# Editing a nanobody against a Rieske domain-containing protein

The target is a Rieske domain-containing protein from Pseudomonadota.

Target sequence: MTDWTRVADEGDVTEGEPFPTEIDGVEIALYRMEGDILAMGDICTHEHVRLSTGWFEDGRIECPLHQSCFEVRTGKCVPGGPAWQDVPVYAVKIKDGEIYVKASS

Starting nanobody, numbered sequentially along its chain: EVQLVESGGGLVQPGGSLRLSCAASGRTDRIGIMAWYRQAPGKGRELVAGINRRGITGYADSVKGRFTISRDNAKNTLYLQMNSLRPEDTAVYYCAAFRGGFGRDLTLEERLFHYWGQGTLVTVSS

Co-folded model of the target and the binder:
């Protein structure tokens, strides 16, 4: 099932501050980057830990546990850390100042 | 490369007070969360209190209402004000920090703390 889910008000997601959320038990994080709202899975593909607790810089989130990095726009795993699998990204739309995410592929 | 140095431990009578300090040095710009842990003889290390750069705090139930954590972000110094001390507070107290934790949430999972001080001993005894 592929539904849009309201996850936050647009103003709740600020530049440089990962915003953790969840849709039906699936952990997702929102990022504001250059004005865009992006949605990416919040679980590191190396170890089960929330990426949103890590260090966000230059469009990348660094996992706090073993410093695997992921591009938040694409979910791509950056080489050089222990993770080697990408993280899923999700479609985002903004309607009437609210953020909706489509949690399925 | 973060170094944490605790100070302020000592011998104190039950009901007394102590203030612990932890000076952080090195590449502290990426440190969002700092915490105090303690380890009593023969026991595992346990969380005492944590704080993020936004001033959001969390406390172990055993110290809530008696201990106050604070930090001075400009000085990169963490504090623990310990009041109404009890013999069961006797432990080595550790300053801990990890890289990250700049969101609005306070995450205090021990495995995330990469930097640790060497500890300062607090003894609460008559």

All structures and binding outcomes here are computed predictions, and none has been measured.

## The loops facing target E17 and T53 to W55

The first candidate, bearing R54Y and G100P, is predicted to fall far below its parent, the best design so far. In the parent, R54 of CDR2 forms a salt bridge with target E17, while G100 of CDR3 grazes target T53, G54 and W55. Tyrosine removes the charge and proline constrains the backbone. Either could hurt, but the candidate has no reliable pose to examine.

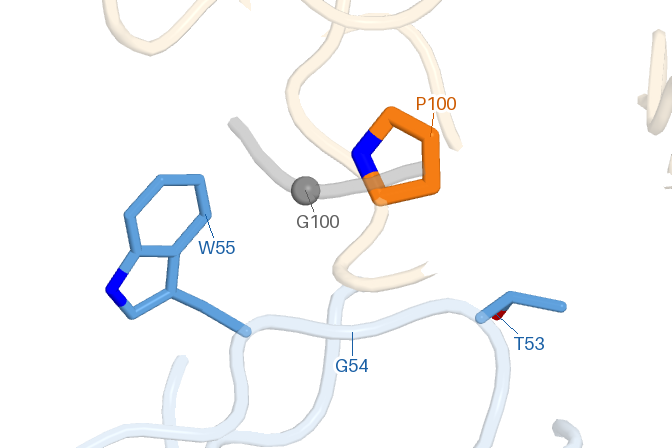
G100P beside target T53, G54 and W55, with the old side chain gray, the new one orange and target residues blue. Throughout, dashed lines are the polar contacts of just the one model drawn; a bond that most other predictions lack is treated as absent in the text.

## CDR3 around target H48, P64 and L65

The R111E and H114N variant is expected to be far less able to bind. Binder R111 hydrogen-bonds to the backbone of target H48 and rests against L65, while binder H114 bonds to the backbone of target P64 and L65. Glutamate cannot donate hydrogen bonds as arginine does, and asparagine may lack histidine's reach.

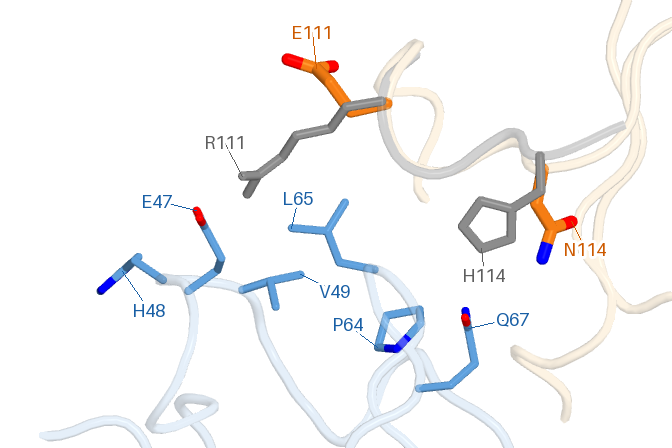
R111E and H114N overlaid on the parent's pose, near target H48, P64 and L65.

With L112F in place, predicted binding is worse. The parent's leucine nestles against target P64 and L65. Phenylalanine is also hydrophobic, so the trouble is probably its larger, flatter shape.

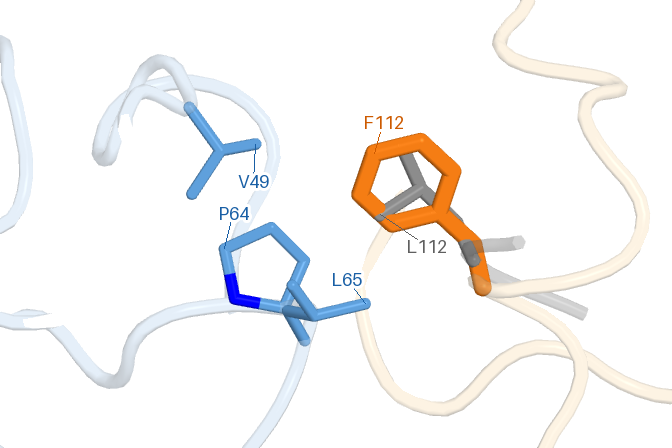
L112F beside target V49, P64 and L65.

The binder bearing R30D and R111H underperforms the parent by a wide predicted margin. R30, in CDR1, lies against target W55 and forms a salt bridge with E57, so aspartate would bring like charges together. Histidine at binder position 111 may also be too short to reach the target backbone.

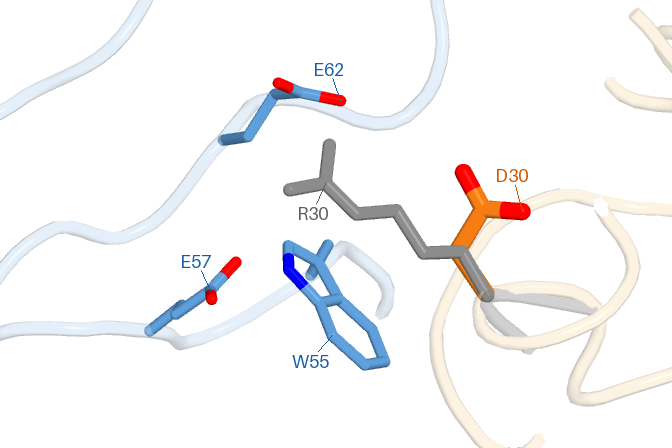
R30D overlaid on the parent's pose, near target W55, E57 and E62.

Together, R104L and L112W are expected to leave the binder less able to bind. Binder R104 forms a salt bridge and a backbone hydrogen bond with target E17, and also reaches target D12 and F19. Leucine gives up the side chain's polar contacts, while tryptophan may crowd position 112, as phenylalanine seems to.

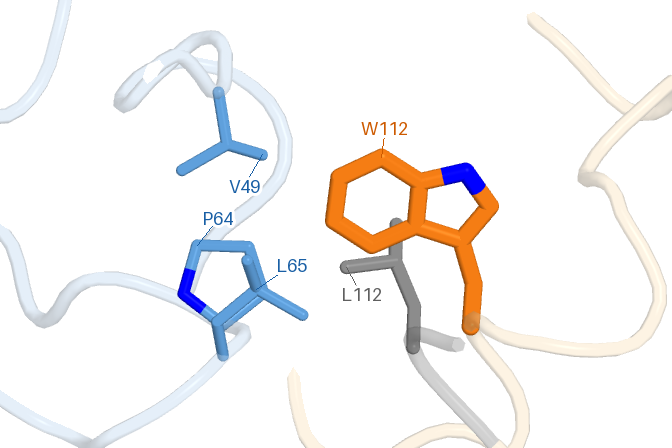
L112W beside target V49, P64 and L65.

## CDR3 along target R50 to F56

With D105N in place, the binder is predicted to bind about the same. The aspartate's salt bridge with target R50 disappears, and asparagine only brushes target P20. That bridge apparently adds little, and the parent stays as it is.

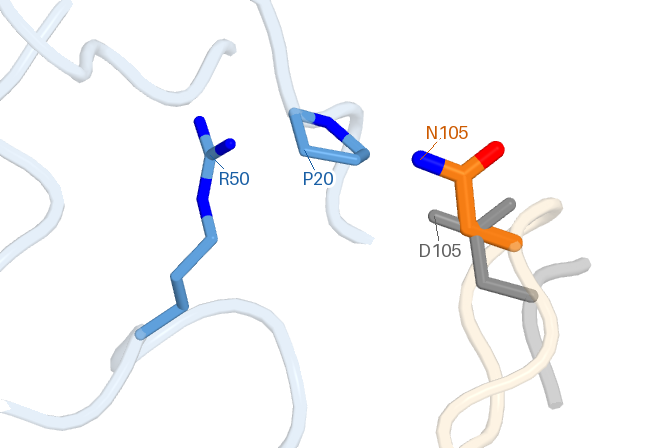
D105N with target P20 and R50.

The binder bearing G100Y is predicted to do far worse than the parent. Glycine makes only glancing contact with target T53 to W55, yet this edit is enough to leave no dependable pose. The loop probably needs glycine's small size or backbone freedom, which would also fit the earlier proline result.

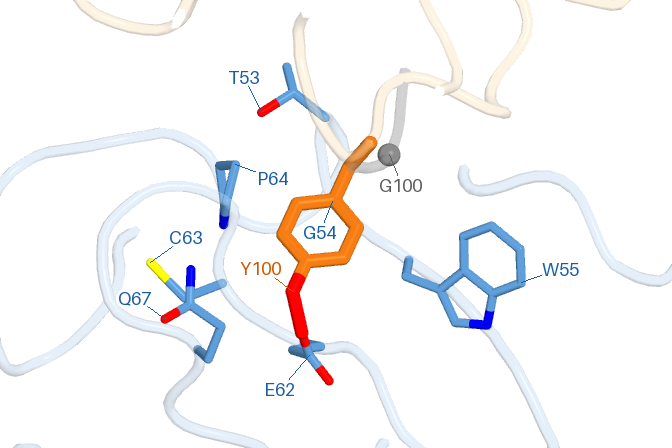
G100Y among target T53, G54, W55, E62 and P64.

The F102R and R111E variant is expected to bind less well. It replaces the binder ring lying against target W55 and again removes the arginine that bonds to target H48. R111E has now appeared in two losing candidates, though never alone, so the blame cannot be assigned.

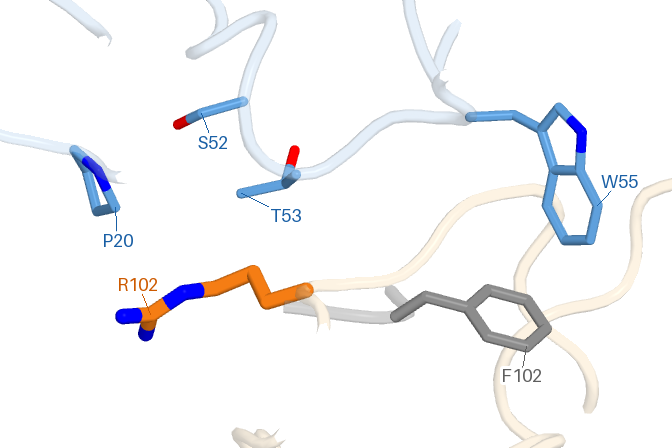
F102R near target P20, S52, T53 and W55.

With R104M and R111K in place, modelled binding is worse. Methionine cannot keep the salt bridge to target E17. Lysine keeps the charge at binder position 111, but may not reproduce arginine's hydrogen-bond geometry at target H48.

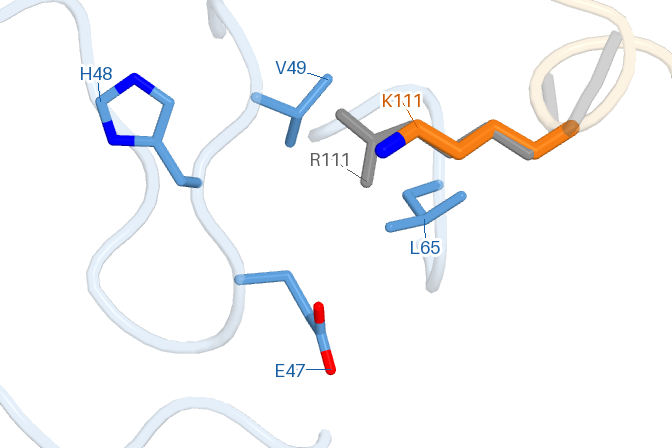
R111K overlaid on the parent's pose, near target E47, H48, V49 and L65.

The binder bearing F102R and D105K is predicted to outperform the parent, and takes its place. R102 still leans on target W55 and adds a hydrogen bond to the backbone of target F56. K105 gives up the bridge to target R50 and merely skims E17 and P20.

Elsewhere, binder R30 gains a salt bridge to target E62, binder R99 meets target Q67, and binder G101 forms a backbone bond with target G54. In exchange, binder R111 leaves target L65 and binder H114 loses its bond to target P64. The gain may come from this wider resettling, and neither edit can claim it alone.

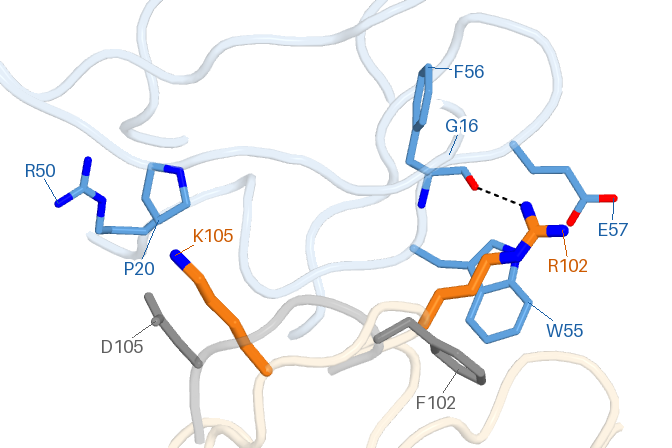
F102R and D105K with target P20, R50, W55 and F56.

## The acidic target residues E17, E57 and E62

The R99G and G101D variant is expected to be far less able to bind. Glycine at 99 erases the salt bridge to target E62 and the contact with Q67. Binder G101 pairs backbone to backbone with target T53 and G54, a close approach that may leave no room for aspartate.

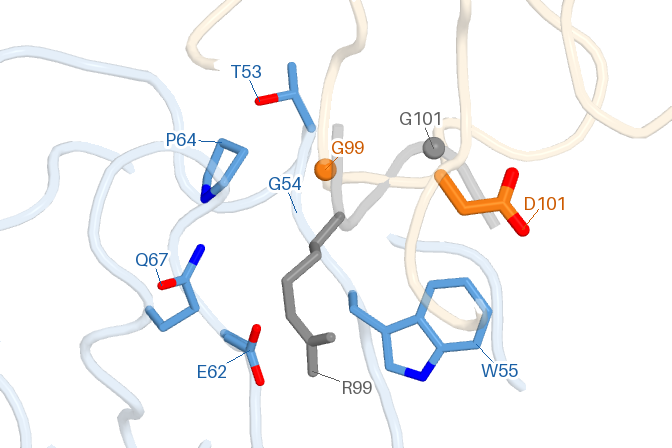
R99G and G101D near target T53, G54, E62 and Q67.

With G100V and R104I in place, predicted binding drops steeply. Isoleucine cannot form arginine's salt bridge with target E17. Valine puts a branched side chain where the binder seems to need glycine, which could be sufficient to explain the loss.

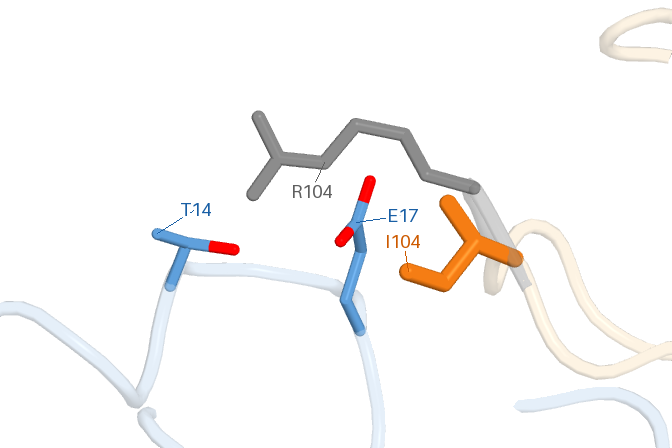
R104I beside target T14 and E17.

The binder bearing R30L is predicted to fall far short of the parent. R30 now lies against target W55 and pairs with both E57 and E62. Leucine could offer hydrophobic contact but no salt bridges, so this single edit suggests that arginine's charge and reach matter greatly.

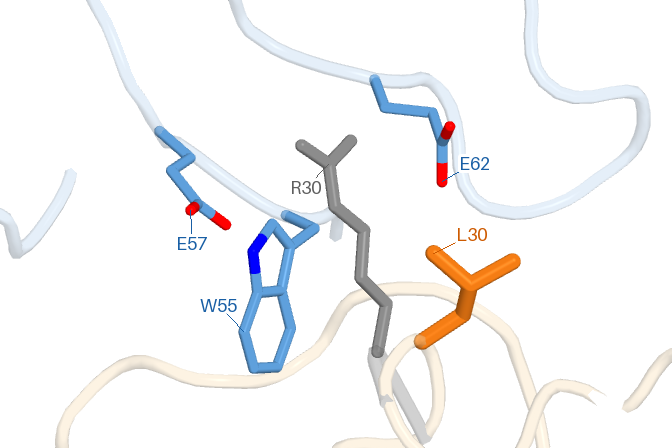
R30L overlaid on the parent's pose, near target W55, E57 and E62.

## The target strand at W55 and F56

The R102N variant is expected to bind better, and becomes the parent. Asparagine keeps both the contact with target W55 and the hydrogen bond to the F56 backbone, so the contacts do not explain the gain. One possibility is that a shorter side chain does the same job with less flexibility to lose.

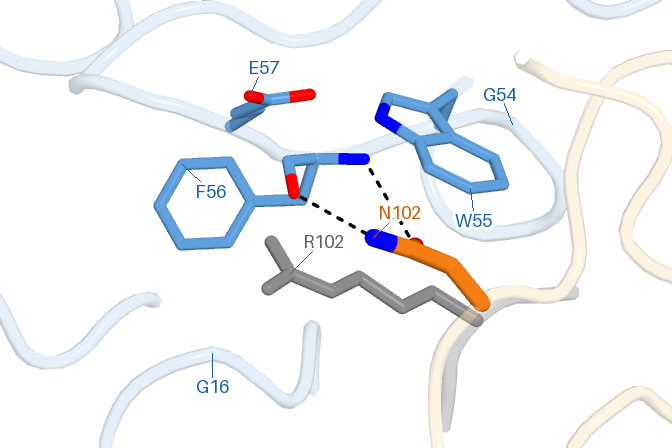
R102N beside target W55, F56 and E57.

With N102R and K105L in place, the binder is predicted to bind far worse. Position 102 keeps its contacts, while position 105 trades a faint touch on target E17 for one on S52. Binder R53 also leaves target W55, and binder R104 loses its backbone bond to target E17. Undoing the previous edit probably accounts for part of the drop, and its size hints that leucine adds a cost.

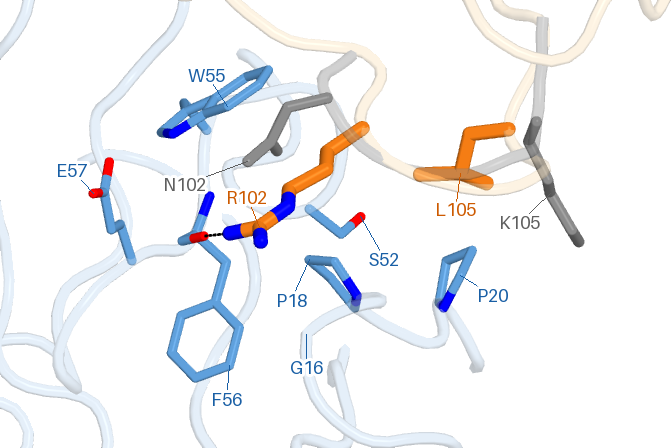
N102R and K105L with target P20, S52, W55 and F56.

## Around target P64 to Q67

The binder bearing R54H and H114R is predicted to outperform the parent, and both edits carry forward. H54 loses the salt bridge to target E17 and finds no lasting partner. R114 keeps histidine's bond to the backbone of target L65, and trades contact with H66 for packing against L65 and a hydrogen bond to Q67. These contacts suggest a source for the gain, but the edits are never tested separately.

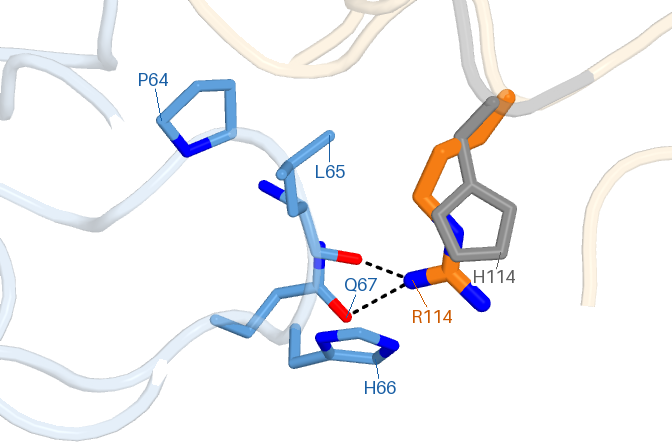
H114R beside target P64, L65, H66 and Q67.

F98R is expected to leave the binder better able to bind, and joins the parent. Phenylalanine sits against target P64, whereas arginine lies along target T53 and hydrogen-bonds to its backbone. That polar anchor seems to outweigh both the lost ring contact and binder R111's departure from target V49.

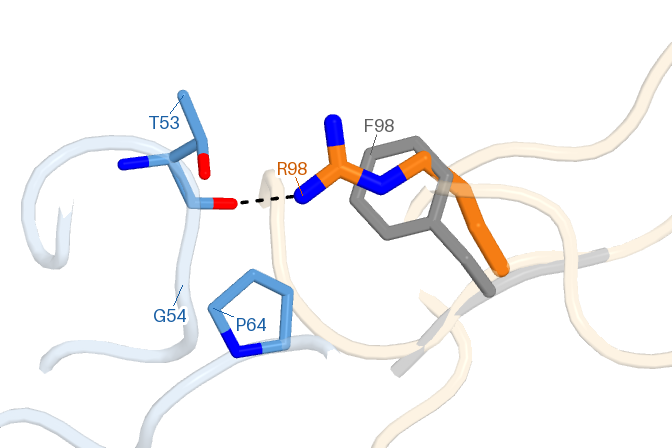
F98R with target T53, G54 and P64.

## CDR3 between target W55 and E17

With N102F in place, predicted binding is worse. The restored phenylalanine presses against target W55 and F56, its backbone bonds to target G54, and binder L112 gains contact with target L65. However, the hydrogen bond to the target F56 backbone is gone, and it may be worth more than the added contacts.

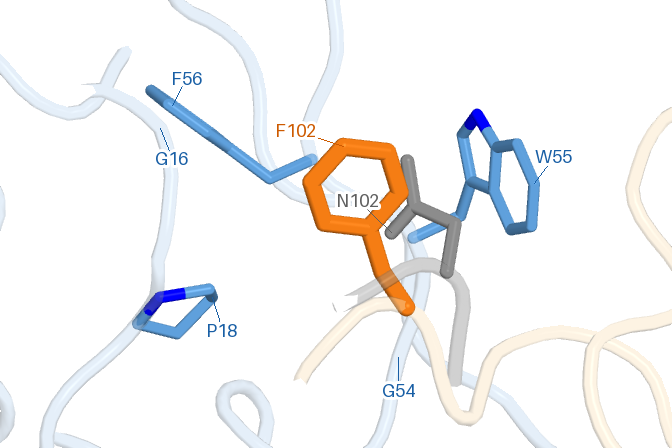
N102F beside target G54, W55 and F56.

The binder bearing R104Y and K105N is predicted to perform like the parent, which is retained. Y104 keeps the backbone hydrogen bond to target E17 but no longer packs against it, while N105 bonds to E17 through both backbone and side chain. Arginine at 104 therefore looks replaceable here, perhaps because its neighbor compensates.

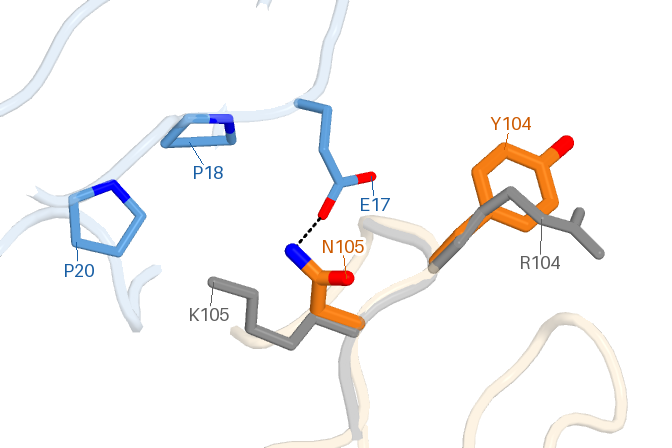
R104Y and K105N near target E17, P18 and P20.

## The whole interface

The best design carries R54H, F98R, F102N, D105K and H114R. It is predicted to bind far better than the starting nanobody, and its interface is modelled with confidence.

Final sequence: EVQLVESGGGLVQPGGSLRLSCAASGRTDRIGIMAWYRQAPGKGRELVAGINRHGITGYADSVKGRFTISRDNAKNTLYLQMNSLRPEDTAVYYCAARRGGNGRKLTLEERLFRYWGQGTLVTVSS

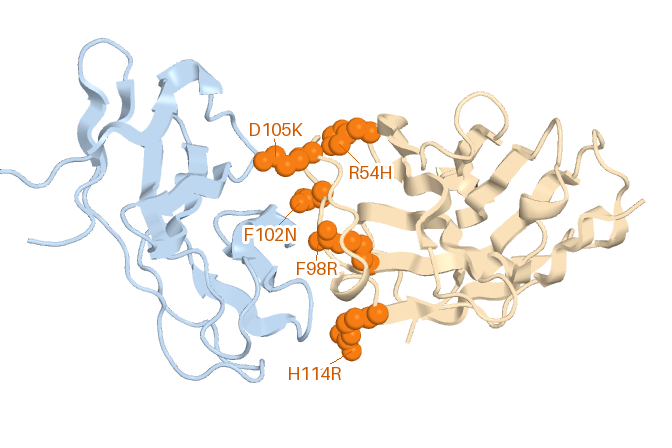
The final complex, with the target pale blue, the binder pale orange and side chains that differ from the start as orange spheres.

The predictions favor arginines facing the target's acidic residues: binder R30 across W55 to E57 and E62, binder R99 at E62, and binder R111 at E47 and the H48 backbone. The evidence is strongest for R30, since the others change only alongside a second edit.

They also favor side chains that rest on the target while hydrogen-bonding to its backbone. Binder R98 does this at target T53, binder N102 at W55 and F56, and binder R114 at L65. Salt bridges from binder positions 54, 104 and 105 appear dispensable, although the backbone bond from 104 to target E17 persists in the best design.

Finally, the predictions favor glycine at binder position 100, probably glycine at 101, and leucine at 112. They argue against adding a side chain at 100, putting an aromatic ring at 112, or removing the positive charge at 30.